Mutating a nanobody against chemosensory protein 3

The target is chemosensory protein 3 from Neoptera: MKTFILICLSALVMVSSADKLDDLLNTDMEKLLADDAVRKQVVGCMTDELPCGDYQAYKDMLPDLIATNCGKCTPEQKKRYEEINKFVLEKYPNEYNAVVSKYRPKTE

The starting binder is a nanobody, numbered sequentially along its chain: EVQLVESGGGLVQPGGSLRLSCAASGFSIEFYSMSWVRQAPGKGLEWVATIGPIIGTTDYVDSVKGRFTISRDNAKKSLYLQMNSLRAEDTAVYYCARHLYGEGEIDYRGQGTLVTVSS

Predicted complex (target, then binder):
């Protein structure tokens, strides 16, 4: 893998943050999180306990998304975000809380 | 149990085409980096192509760019390698491989399928 070429291609692909946000929000999170190895990797990546690897794009976007509660989202994106949050909190509450507590501002 | 089973190898003339298939079971291929690697007779493993998780960004070794295409069908749990304009140096056993997250190391590999490019 040629580091400079991959970095340039990644920068070109990341020119449109809306495309990457839609890719994230349209991911089948139920199926992704049902795989134990993938779930551990993604949660560990988000909590800085594991290298992100192929999931680095999610690490690049999720902190701001969580911190602003999808504050820059379109209404459709916000609806998708809320559906994903409801599912993750319901099925994987410990993982949800570990990630959200790291990035959600404390407003008390 | 994770299993990877390759198929589609065979004898083909130079300039010909083959399509390799890899049937995956025990996991969802769309959430892993998947690759084709090959081993020519008497040589070590050579990486050929990778498709990344989710959106499926692809990458290829320079010697096959423009000739080979990696793809997948998530519903059929299958990985493919379309090989066009085959050359004698493409002769090898081709393996379907799953990678460890973020490191590029193979954690599972199939038994392989032989491709022979010869007159």
């Amino acid at each position: 893998m040629k580091t400079f070429i991959l970095i340039c291609l990644s920068a070109l692909v990341m020119v449109s943050s809306a495309d990457k946000l839609d890719d994230l929000l349209n991911t089948d999170m139920e199926k992704l999180l049902a795989d134990d190895a993938v779930r551990k990797q993604v949660v560990g990546c988000m909590t800085d306990e594991l290298p992100c690897g192929d999931y680095q794009a999610y690490k690049d976007m999720l902190p701001d998304l969580i911190a602003t509660n999808c504050g820059k989202c379109t209404p459709e994106q916000k609806k998708r975000y809320e559906e994903i949050n409801k599912f993750v909190l319901e099925k994987y509450p410990n993982e949800y809380n570990a990630v959200v507590s790291k990035y959600r501002p404390k407003t008390e | 149990e994770v299993q990877l089973v390759e198929s589609g190898g065979g004898l083909v003339q130079p300039g010909g085409s083959l399509r390799l298939s890899c049937a995956a079971s025990g996991f969802s291929i769309e959430f892993y980096s998947m690759s084709w690697v090959r081993q020519a007779p008497g040589k070590g493993l050579e990486w050929v192509a990778t498709i990344g998780p989710i959106i499926g960004t692809t990458d290829y070794v320079d010697s096959v760019k423009g000739r080979f295409t990696i793809s997948r069908d998530n519903a059929k749990k299958s990985l493919y390698l379309q090989m066009n304009s085959l050359r004698a140096e493409d002769t090898a056993v081709y393996y379907c491989a799953r990678h460890l997250y973020g490191e590029g190391e193979i954690d599972y590999r199939g038994q392989g399928t032989l491709v022979t490019v010869s007159s």

All structures and binding outcomes here are computed predictions, not laboratory measurements.

1. How is S28R expected to bind relative to the starting design, the first reference? Likely far worse. The binder's S28, in CDR1, rests against target K31, and with arginine no reliable binding pose emerges. A long, positive side chain may be unwelcome beside that lysine.

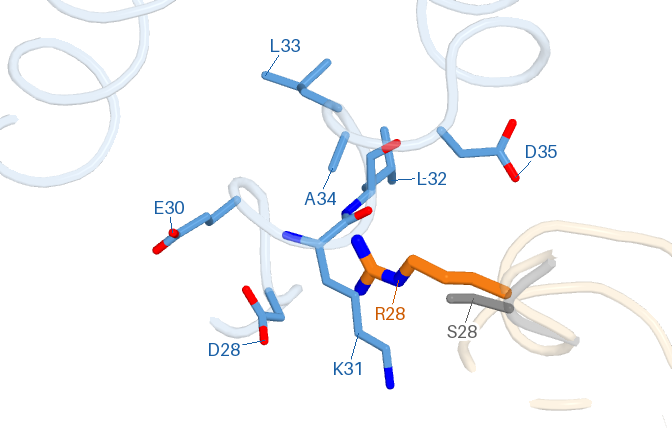
S28R laid onto the earlier pose, with the old side chain gray, the new one orange and target residues, including D28, K31 and D35, blue. The close-ups each come from a single predicted structure, whose polar contacts are dashed; the text follows the consensus of the predictions, so the two can differ.

2. Does F31N+I55L enhance binding? No, predicted binding is greatly diminished. In the reference, F31 of CDR1 nestles against target T27, K31, L32 and V38, while I55 of CDR2 meets target D23. The variant cannot be placed with confidence. Polar asparagine may suit the greasy patch poorly, but neither mutation is tested alone.

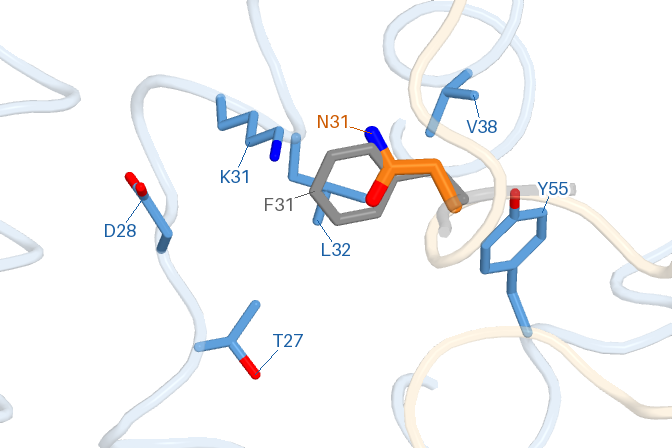
F31N among target T27, K31, L32 and V38.

3. Suppose F31V+H99R is introduced: what happens to binding? It likely improves, and this becomes the reference. Valine gives up target T27 but keeps K31, L32, V38 and the backbone hydrogen bond to target Y55, while binder I54 picks up T27. Neither histidine nor arginine at CDR3 position 99 holds a steady contact here, so the contacts leave the gain unexplained.

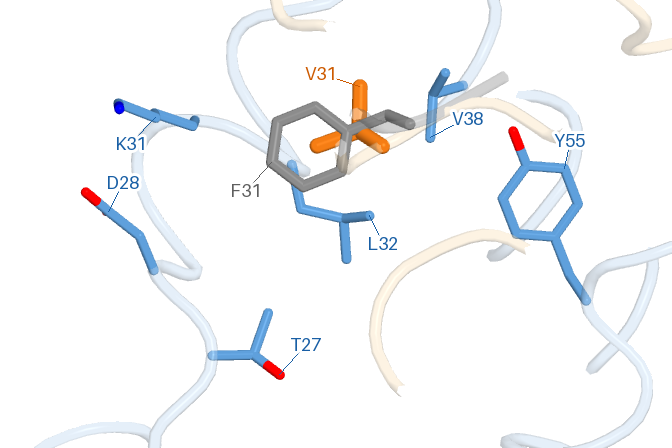
F31V beside target K31, L32, V38 and Y55.

4. Does S33Y compromise binding? Yes, severely, according to the prediction. The small hydroxyl group of S33 in CDR1 hydrogen-bonds to target D54, whereas tyrosine yields no dependable pose. Its ring is probably too bulky for so close an approach.

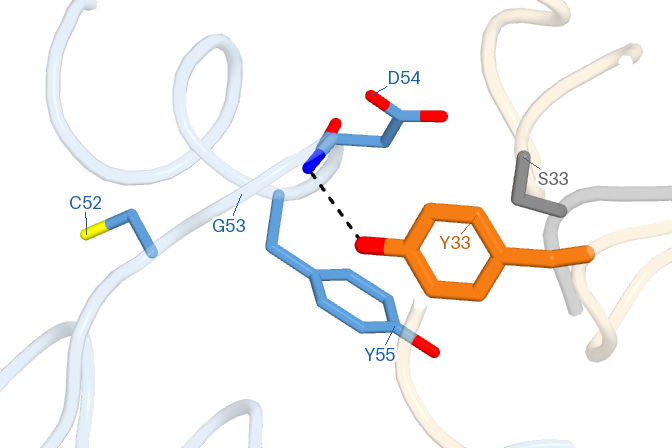
S33Y near target G53, D54 and Y55.

5. What is the verdict on V31F+I55F: tighter, looser or the same? Tighter, as modelled, and both mutations enter the reference. Binder F31 regains target T27, and binder I54 trades T27 for target Y55. Where I55 only grazes target D23 and A57, F55 lies against K20, D23, L24, A57 and Y58. This broader coverage of the target's helices plausibly helps, though its share is not isolated.

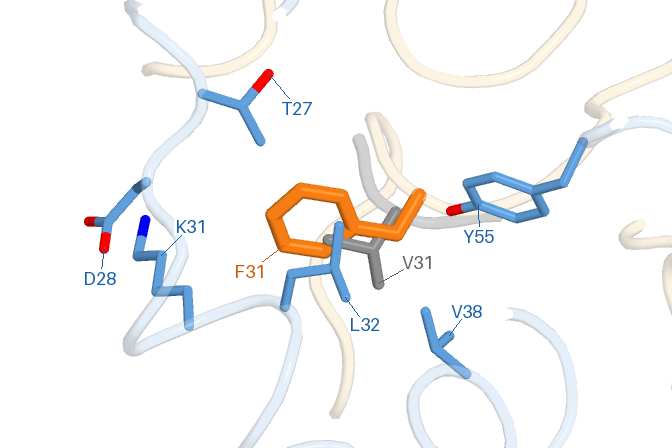
V31F with target T27, K31, L32 and V38.

6. Would Y32N+Y101L be a gain or a loss? A large predicted loss. Y32 in CDR1 hydrogen-bonds to target D35 and touches V38, and Y101 in CDR3 leans on target Q41. Without the two rings there is no convincing pose, perhaps because the shorter replacements cannot reach that helix as well.

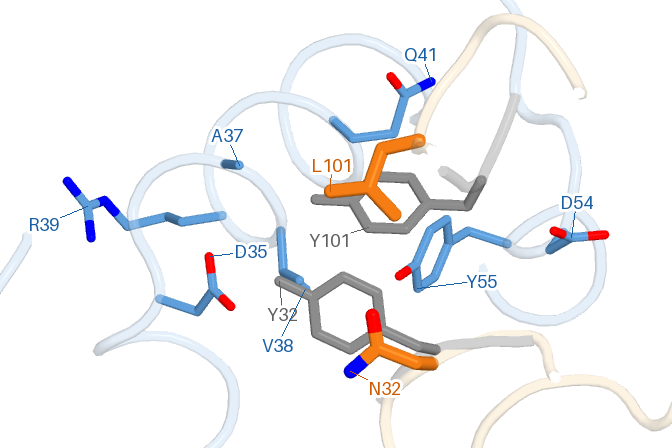
Y32N+Y101L near target D35, V38 and Q41.

7. How should F31S compare with the reference? Binding is likely much impaired. The binder's F31 covers target T27, K31, L32 and V38, and serine leaves the binder without a trustworthy placement. This single mutation suggests that the patch needs a nonpolar partner.

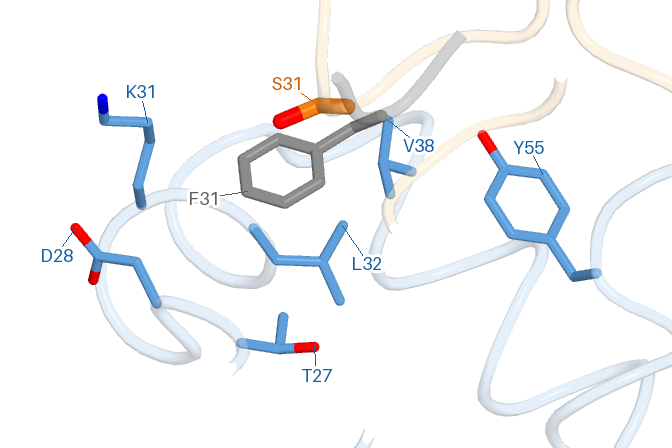
F31S facing target T27, K31, L32 and V38.

8. Is binding enhanced by I54L+Y101W? No, it is predicted to diminish. Leucine in CDR2 still meets target Y55 and Y58, and tryptophan still meets target Q41. However, binder S33 loses its hydrogen bond to target D54, and binder F55 loses target Y58. The new shapes may keep their own partners at the expense of others.

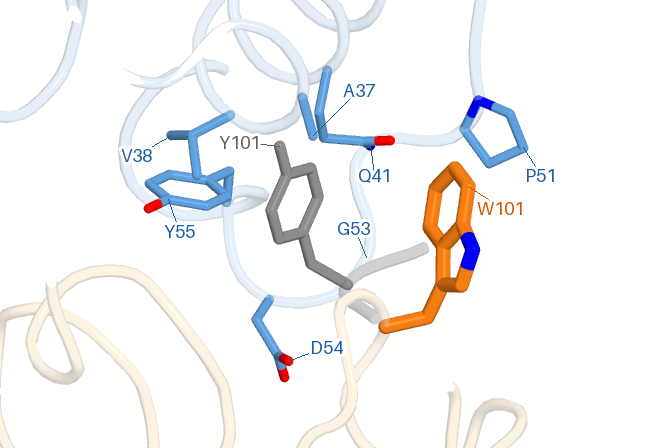
Y101W beside target A37, V38 and Q41.

9. If F31I+E103W is introduced, what becomes of binding? It probably weakens sharply. Isoleucine keeps target L32 and V38 and adds D35, but drops T27 and K31. W103 in CDR3 merely brushes target G53, where glutamate has no lasting contact. Binder L100 gains target Y55, while F55 loses target K20 and Y58. Either mutation could be responsible.

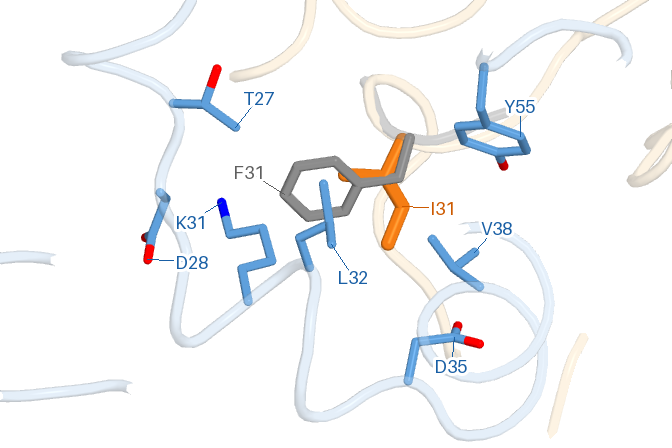
F31I among target K31, L32, D35 and V38.

10. Is binding compromised by G102D? Yes, it is expected to suffer. G102 in CDR3 skims target G53 and D54. Aspartate adds packing and a backbone hydrogen bond with D54, and binder L100 and Y101 gain target Q41 and G53, respectively. But two negative charges now sit close together, and their repulsion probably outweighs the additions.

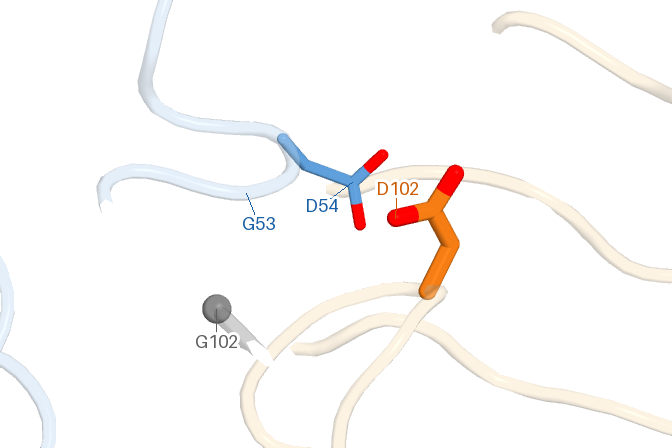
G102D near target G53 and D54, with the old binder laid onto the new pose.

11. Is binding tighter, looser or the same with E30S? Far looser, by prediction. E30 in CDR1 touches target K31 only lightly, and serine has no stable contact. Binder F31 also loses target V38, and I54 loses target Y55. Attraction between glutamate and lysine may steady the loop more than their light contact suggests.

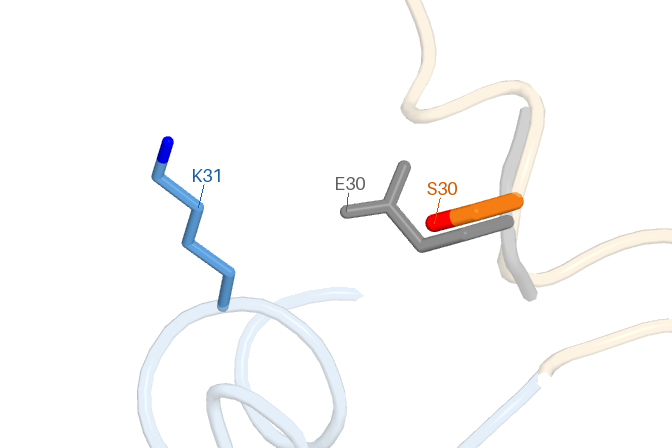
E30S beside target K31.

12. Does F55V+E103V bring a gain or a loss? A heavy computed loss. Of the target residues under binder F55, valine retains only a faint touch on D23, and the pose shifts. Binder position 103 has no steady contact either way, so removing the ring is the likelier cause.

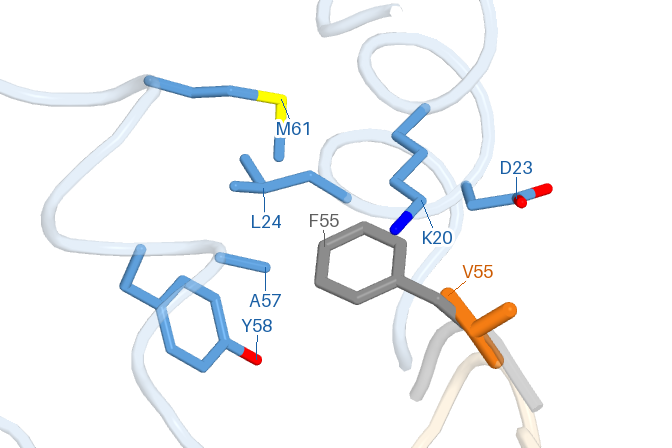
F55V with target K20, D23, L24, A57 and Y58.

13. What is expected of I54A+F55Y relative to the reference? Likely impaired binding. Alanine loses isoleucine's hold on target Y55 and Y58, and the binder's new tyrosine contacts only target D23. Alanine may be too short, and the added hydroxyl may be awkward to bury, but the effects cannot be separated.

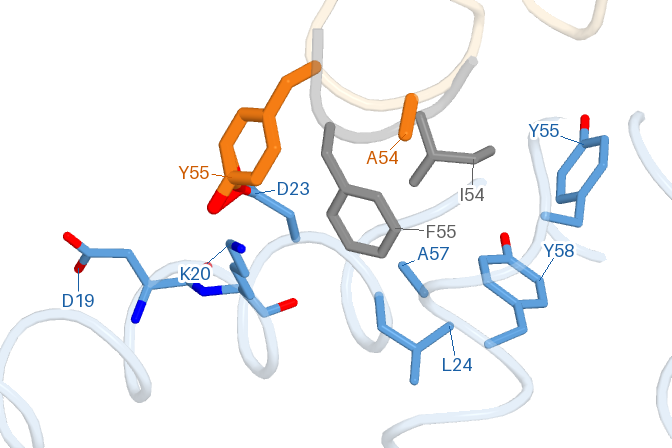
I54A+F55Y near target D23, L24, Y55 and Y58.

14. Does I54S+L100H enhance binding? No, modelled binding falls steeply. In the reference, I54 sits against target Y55 and Y58, and L100 in CDR3 just reaches target D54. The variant has no credible pose, possibly because both mutations swap nonpolar side chains for more polar ones.

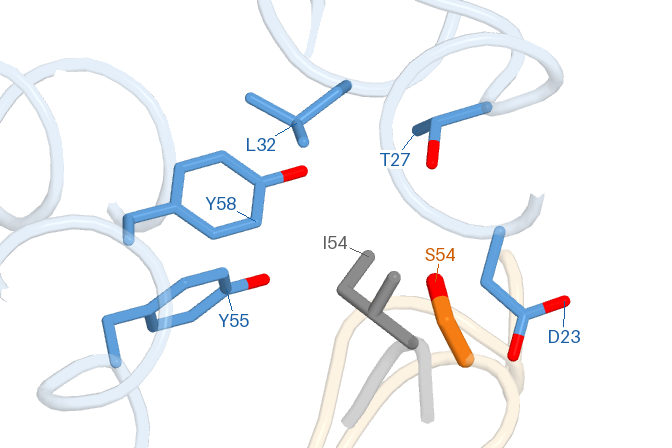
I54S laid onto the earlier pose, near target T27, Y55 and Y58.

15. Suppose the binder carries F31G+Y101D: what happens? Binding probably becomes much weaker. The rings that meet the target's L32 and V38 patch and its Q41 are gone, and no reliable pose remains. The result echoes F31S, although the aspartate may contribute too.

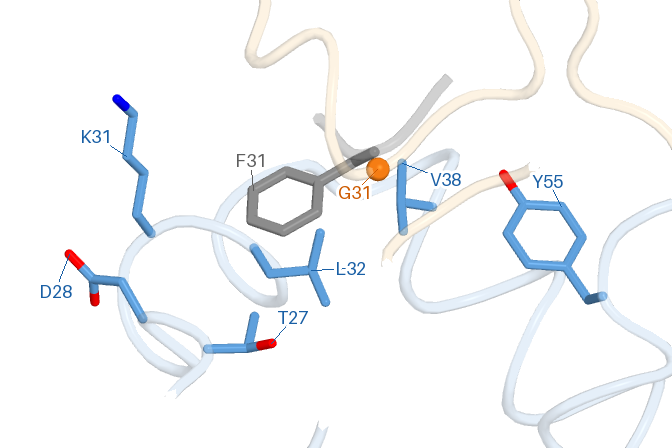
F31G facing target K31, L32 and V38.

16. Does E103P compromise binding? It doesn't; it strengthens predicted binding and joins the reference. Neither glutamate nor proline keeps a contact with the target, but binder L100 now reaches target Q41. Proline may restrain CDR3 in a useful shape. Charge removal alone is a less certain explanation, since the paired mutations containing E103W and E103V fare badly.

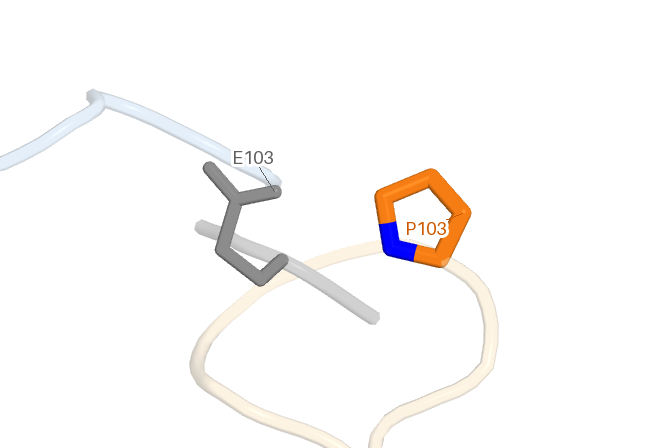
E103P with the old binder laid onto the new pose and no target residue close enough to draw.

17. Would Y32H+I54G be a gain or a loss? A large loss is predicted. Histidine preserves the hydrogen bond to target D35 and the contact with V38, but glycine loses target Y55 and scarcely reaches Y58. Although binder F31 gains target T27, F55 loses target K20, and L100 loses target V38 and Q41. The missing isoleucine seems the likelier cause.

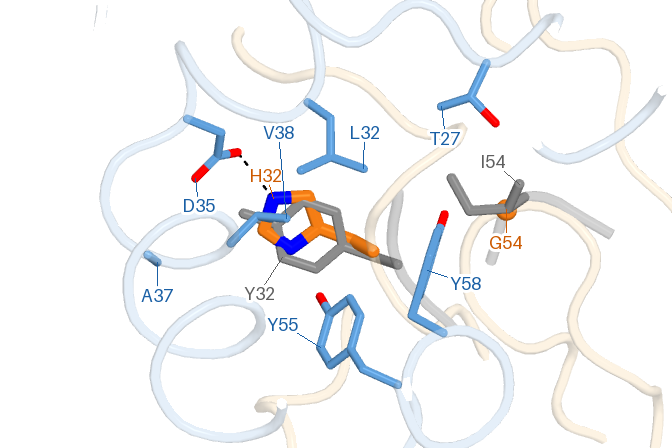
Y32H+I54G among target D35, V38, Y55 and Y58.

The best design comes from step 16 and carries I55F+H99R+E103P. It is predicted to bind far better than the start, with moderate confidence in its modelled interface.

Its sequence is: EVQLVESGGGLVQPGGSLRLSCAASGFSIEFYSMSWVRQAPGKGLEWVATIGPIFGTTDYVDSVKGRFTISRDNAKKSLYLQMNSLRAEDTAVYYCARRLYGPGEIDYRGQGTLVTVSS

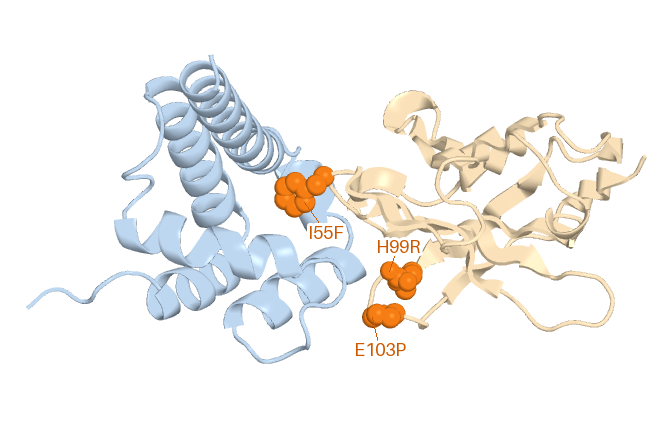
The final complex, with the target pale blue, the binder pale orange and the side chains of I55F+H99R+E103P as orange spheres.

What does this target want from a binder? The predictions favor nonpolar side chains against its helices: binder F31 on target K31, L32 and V38, binder I54 on target Y55 and Y58, and binder F55 across target K20, D23, L24, A57, Y58 and M61. Valine also serves at position 31, at least alongside H99R. In CDR3 they favor keeping L100 and Y101 against target Q41, with proline at 103 apparently helping indirectly.

They also favor polar partners for the target's charges. In the final model, binder E30 and R99 form salt bridges with target K31 and D54, respectively, while binder Y32 and S33 hydrogen-bond to target D35 and D54.

Single mutations in the binder argue against arginine at 28, serine at 30 or 31, a bulky ring at 33 and a negative charge at 102. Paired mutations suggest, less directly, avoiding smaller residues at 54, valine or tyrosine at 55, and replacement of either Y32 or Y101.